The target was large ribosomal subunit protein uL22, from bacteria: MPYPSTHRFARIAPRKARLVADMIRGLPVDEAMTALQFSPKRAAWYYKAVLKTAIANAEEADADLSRLFVQESRADEGPTMKRFQPKDRGRAHPIMKRSSHLHIVLDERN

The starting binder was a nanobody (VHH), numbered here sequentially and not by an antibody scheme: QVQLQESGGGLVQPGGSLRLSCAASGTTISLYVFGWYRQAPGKERELVASIWPTGVTIYAESVEGRFTISRDNVKNTLYLQMNSLKPEDTAMYYCRDYRHLSWGQGTQVTVSS

The site on the target comprised helical residues (Val29, Asp30, Glu31, Met33, Thr34, Lys52, Ile55 and Glu59), the loop from Asp62 to Arg67, and Leu68 on a strand. It mixed hydrophobic side chains with charged ones, mostly acidic. All structures and outcomes here are model predictions, and experiments might show otherwise. Each design was built from the best one so far, called the reference, and compared with it.

## Design 1: p.Arg99Gln

Arg99, in the starting nanobody's CDR3, only grazed target Asp64. With glutamine there, predicted binding was weaker. The variant could not be placed confidently, but removing a positive charge near an acidic loop may have cost some attraction.

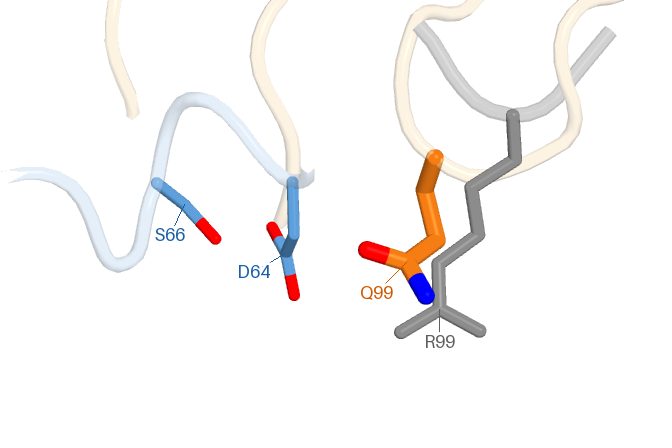
Close-up of p.Arg99Gln overlaid on the earlier pose, with the old side chain gray, the new one orange, and target Asp64 and Ser66 blue. These views use one predicted model apiece and draw its polar contacts as dashes; the text counts only contacts that most of the models share.

## Design 2: p.Val33Ser

In CDR1, Val33 rested against target Leu65 and Ser66. Computed binding went down with serine. No reliable pose emerged, though a small polar side chain would presumably cover the leucine less well.

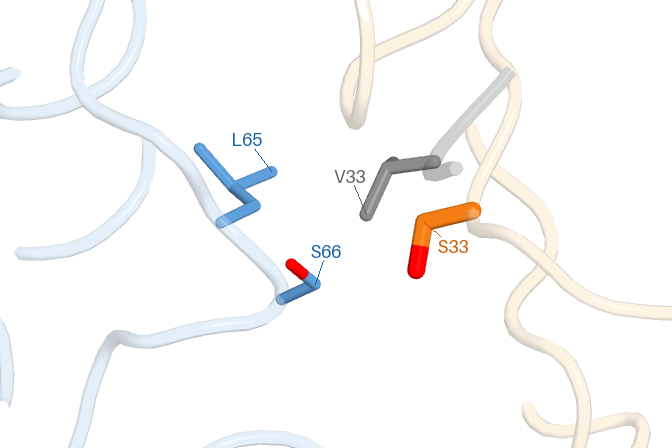
The p.Val33Ser substitution beside target Leu65 and Ser66.

## Design 3: p.Tyr59Glu

Tyr59 of CDR2 made a backbone hydrogen bond to target Lys52. Glutamate left predicted binding about the same, and the reference stood. The pose was uncertain, but a main-chain contact could well be indifferent to the side chain.

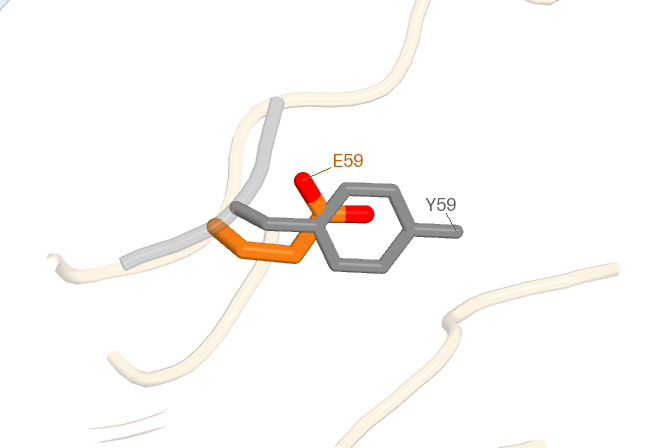
The p.Tyr59Glu substitution, with no target residue near enough to draw.

## Design 4: p.Thr54Gly

Thr54, also in CDR2, lay against target Asp30 and hydrogen-bonded to it. The glycine variant was a poorer predicted binder. Its placement was unresolved; the likely cost was the missing hydroxyl and packing surface, perhaps with a looser loop.

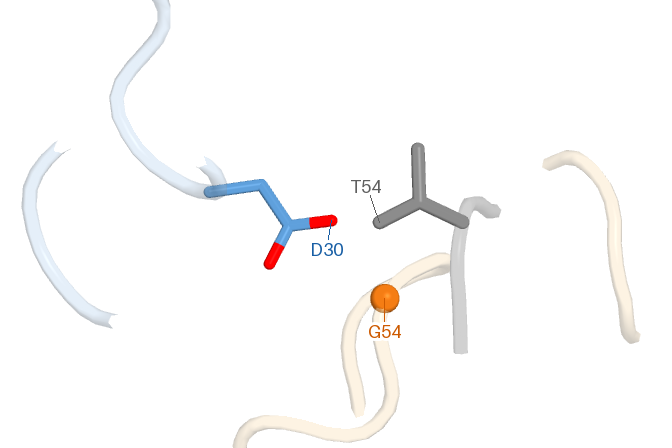
The p.Thr54Gly substitution next to target Asp30.

## Design 5: p.Ile58Leu

Ile58 of CDR2 contacted target Met33. The predicted effect of leucine was positive, and this design became the reference. Leu58 leaned on target Ile55 instead, while binder Thr54 gained a backbone hydrogen bond to Asp30. Moving the side-chain branch one carbon outward may have let CDR2 sit closer to the helices.

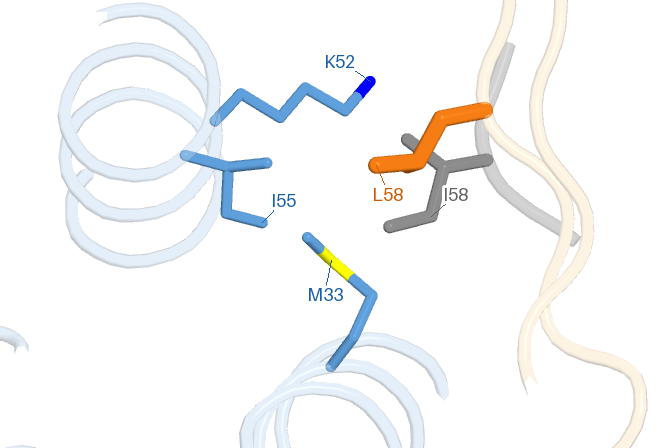
The p.Ile58Leu substitution with target Met33, Lys52 and Ile55.

## Design 6: p.Tyr98Phe

In CDR3, Tyr98 lay against target Glu59 and Leu65. Phenylalanine made a better predicted binder and was carried forward alongside Leu58. Its ring kept the Leu65 contact, although that with Glu59 dropped out in this model. The tyrosine hydroxyl had made no hydrogen bond to the target, so it may have been bulk without benefit.

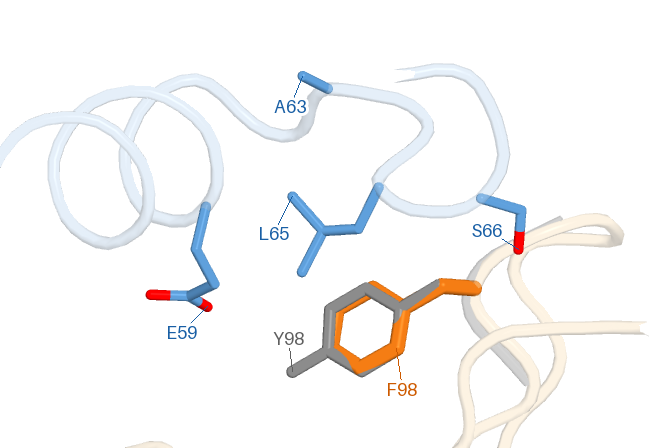
The p.Tyr98Phe substitution among target Glu59, Ala63, Leu65 and Ser66.

## Design 7: p.Arg99Lys

In the updated reference, Arg99 formed a salt bridge with target Asp64 and touched Ser66. Lysine was expected to hurt binding. It kept the bridge but left Ser66 and approached the like charge of target Arg67, while binder Tyr32 also lost Ser66. Charge alone apparently was not enough, and arginine's broad guanidinium may have fitted this loop better.

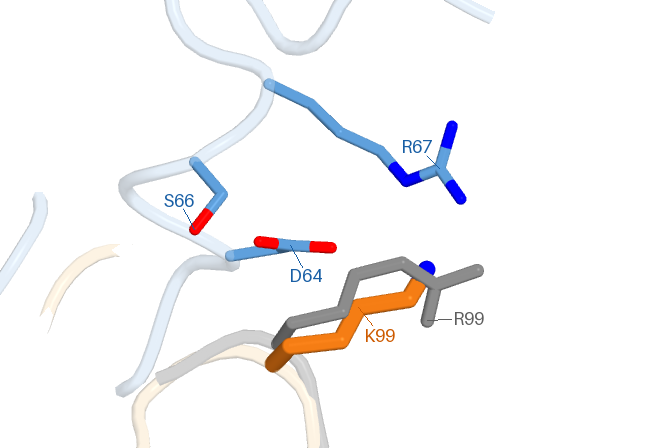
The p.Arg99Lys substitution near target Asp64, Ser66 and Arg67.

## Design 8: p.Leu58Phe

Binder Leu58 sat against target Ile55. Predicted binding was weaker with phenylalanine. The ring reached target Met33 and Lys52 as well as Ile55, and binder Arg99 came close to target Arg67. The broader contact does not explain the decline, though the extra bulk might have shifted the nanobody unfavorably.

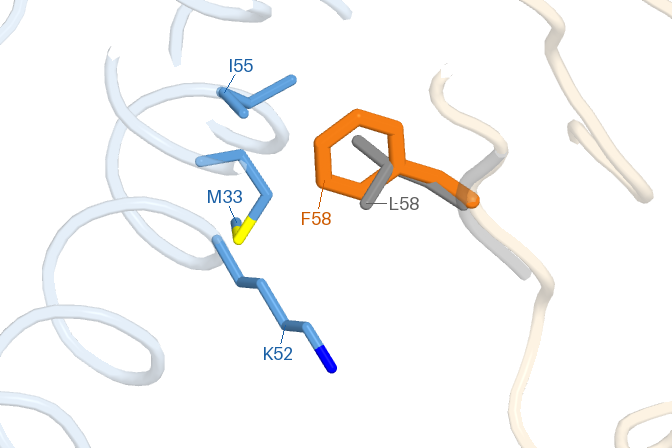
The p.Leu58Phe substitution with target Met33, Lys52 and Ile55.

## Design 9: p.Trp52Phe

Trp52 of CDR2 spanned target Val29, Asp30, Ile55 and Leu65. With phenylalanine, computed binding went down sharply. There was no trustworthy pose, but the smaller ring probably could not bridge the helices and loop as the indole had.

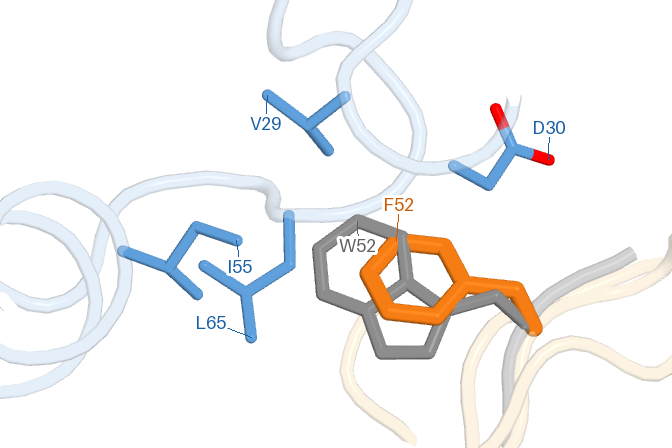
The p.Trp52Phe substitution amid target Val29, Asp30, Ile55 and Leu65.

## Design 10: p.Trp52Val

The same tryptophan, covering the patch around target Val29, Ile55 and Leu65, was changed to valine. This was a far poorer predicted binder. It too lacked a dependable pose, and together the two replacements suggested that the patch needed tryptophan's size and shape as well as hydrophobicity.

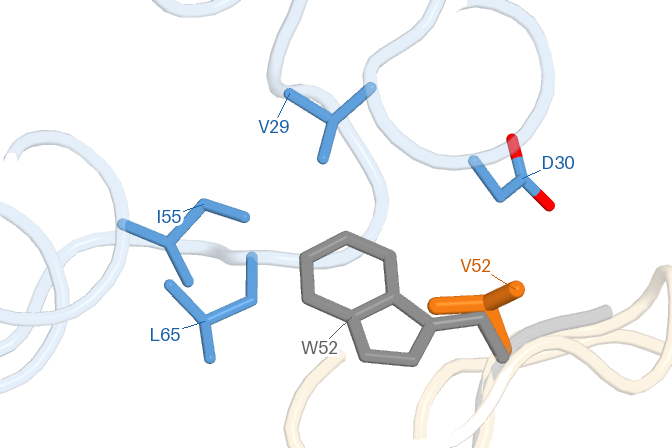
The p.Trp52Val substitution overlaid on the earlier pose, with target Val29, Asp30, Ile55 and Leu65.

## Design 11: p.Phe98Trp

Binder Phe98 rested on target Leu65. The predicted effect of tryptophan was strongly negative. The indole touched target Glu59 and Leu65, but binder Tyr32 came away from Ser66, so the larger ring may have pushed CDR1 off the target loop.

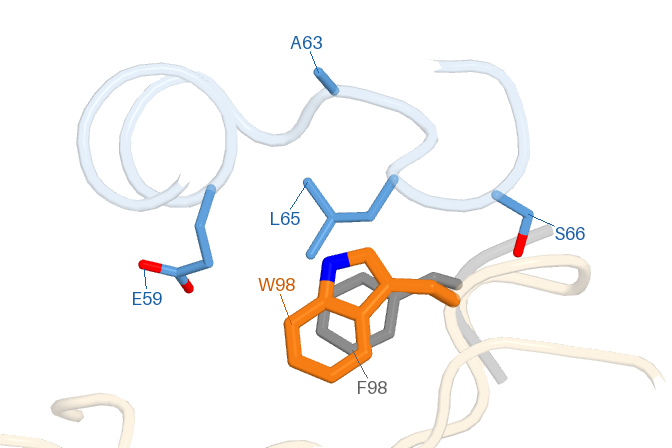
The p.Phe98Trp substitution among target Glu59, Ala63, Leu65 and Ser66.

## Design 12: p.Pro53Arg

Pro53 of CDR2 made only glancing contact with target Asp30. Computed binding went up with arginine, which joined Leu58 and Phe98 in the reference. Arg53 formed a salt bridge with target Glu31, the likely source of the gain. Binder Arg99 also drew near target Arg67, so that pairing of like charges was evidently tolerable.

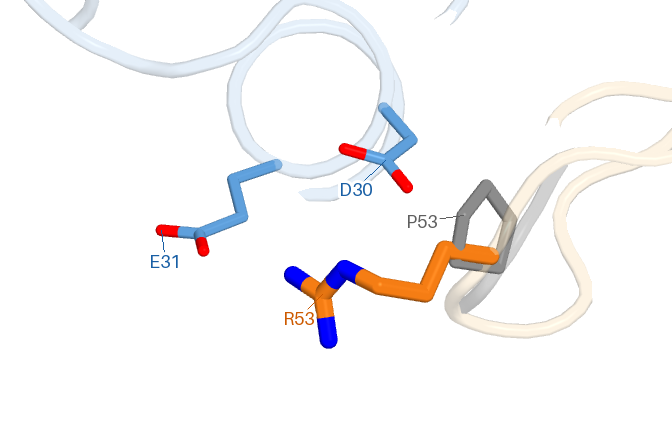
The p.Pro53Arg substitution beside target Asp30 and Glu31.

## Design 13: p.Phe98Ile

In this reference, Phe98 contacted both Glu59 and Leu65 of the target. Isoleucine was expected to hurt considerably. The model settled on no clear pose, but a branched aliphatic group may have been a poor stand-in for a flat ring.

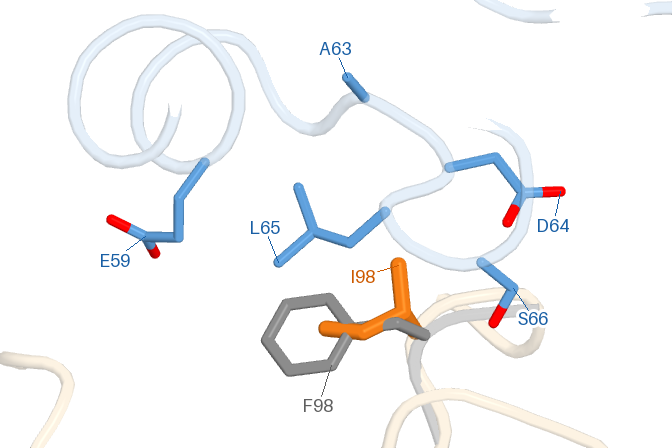
The p.Phe98Ile substitution overlaid on the earlier pose, with target Glu59 and Ala63 through Ser66.

## Design 14: p.Arg96Tyr

Arg96 of CDR3 was salt-bridged to target Asp62. Predicted binding was much weaker with tyrosine. The binding geometry remained uncertain, but a neutral ring could not have replaced the ion pair, which was probably an important anchor.

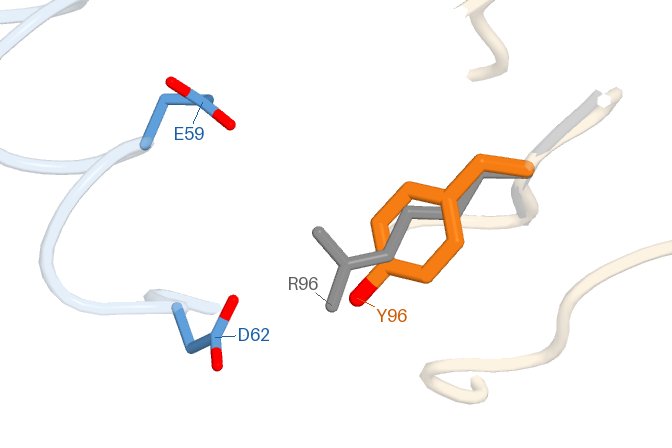
The p.Arg96Tyr substitution overlaid on the earlier pose, with target Glu59 and Asp62.

## Design 15: p.Phe98Arg

Arginine replaced the Phe98 ring that lay against target Glu59 and Leu65. Computed binding dropped steeply. Yet Arg98 kept both contacts, formed salt bridges with target Glu59 and Asp62, and hydrogen-bonded to the Glu59 backbone. Elsewhere, binder Tyr32 lost Ser66 and Arg99 moved away from Arg67. The new bonds do not account for the result; possibly they failed to repay the cost of burying a charge and losing the ring.

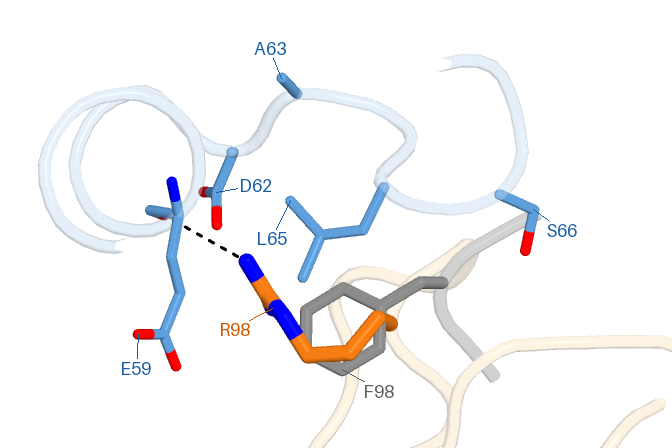
The p.Phe98Arg substitution with target Glu59, Asp62, Ala63, Leu65 and Ser66.

## Design 16: p.Tyr32Asp

Tyr32 of CDR1 leaned on target Ser66. Aspartate gave a much poorer predicted binder. It held no lasting contact with the target, and the salt bridges from binder Arg53 to Glu31 and from Arg99 to Asp64 both disappeared. Lost packing and a negative charge facing an acidic surface may together have unsettled the wider interface.

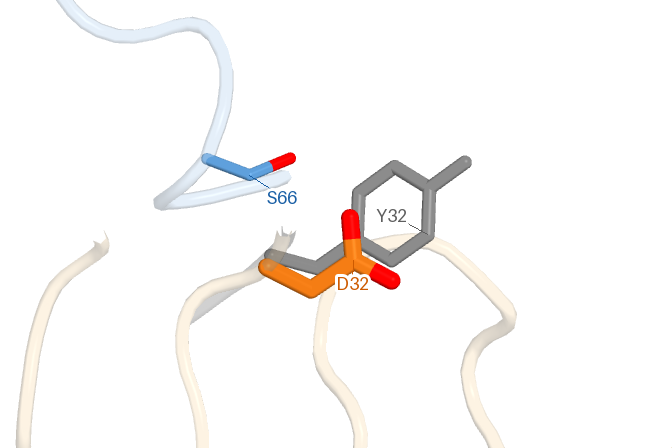
The p.Tyr32Asp substitution next to target Ser66.

## Design 17: p.Phe98His

Phe98, against target Glu59 and Leu65, was changed to histidine. Computed binding was essentially unchanged, and phenylalanine stayed. The imidazole retained the Leu65 contact, suggesting that a compact, flat ring mattered more here than strict hydrophobicity.

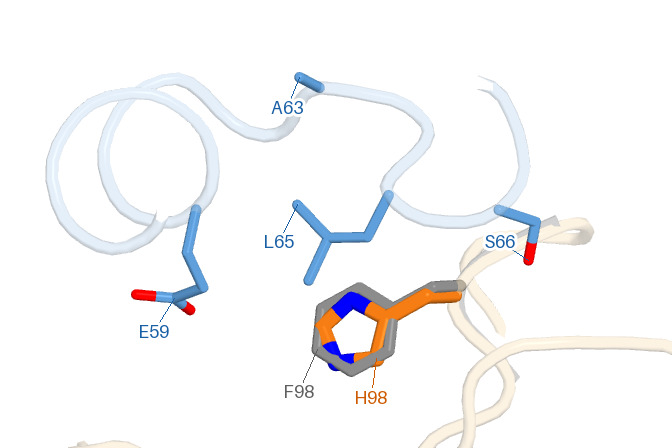
The p.Phe98His substitution among target Glu59, Ala63, Leu65 and Ser66.

## The final design and what the target wants

The best overall was design 12, carrying p.Pro53Arg/p.Ile58Leu/p.Tyr98Phe: QVQLQESGGGLVQPGGSLRLSCAASGTTISLYVFGWYRQAPGKERELVASIWRTGVTLYAESVEGRFTISRDNVKNTLYLQMNSLKPEDTAMYYCRDFRHLSWGQGTQVTVSS

It was a far better predicted binder than the starting nanobody, although its interface was modelled with only moderate confidence.

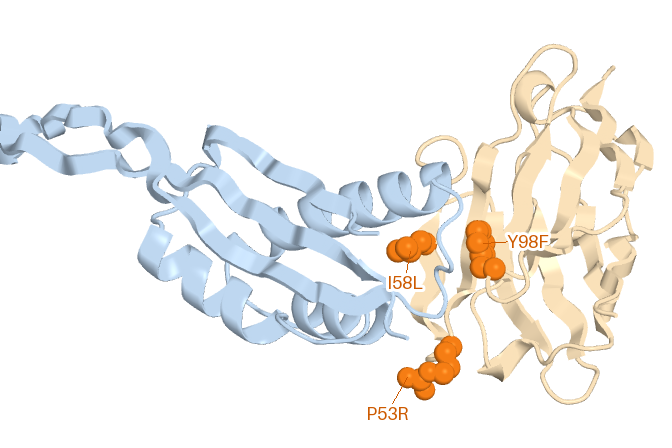
The whole final complex, with the target pale blue, the binder pale orange, and side chains that differ from the start as orange spheres.

The predictions favored a closely fitted hydrophobic center. On the binder, that meant tryptophan at 52 across target Val29, Ile55 and Leu65, valine at 33 against Leu65, and leucine at 58 against Ile55. Position 98 suited a compact aromatic ring, phenylalanine or histidine.

Around that center, they favored binder arginines at 53, 96 and 99, paired with target Glu31, Asp62 and Asp64 respectively, along with Thr54 bonded to target Asp30 and Tyr32 resting on target Ser66. Framework Tyr37 and Leu47 met target Glu59, and binder Val56 touched target Asp30 and Met33, but these were never varied. The side chain at binder position 59 seemed to matter little.

The predictions argued against shrinking binder residues 33, 52 or 54, enlarging 58 or 98, putting isoleucine at 98 or an acid at 32, and giving up the arginines at 96 or 99, even for lysine at 99. Added positive charge was expected to help at 53 but hurt badly at 98, so extra salt bridges appeared worthwhile only where they left the central packing intact.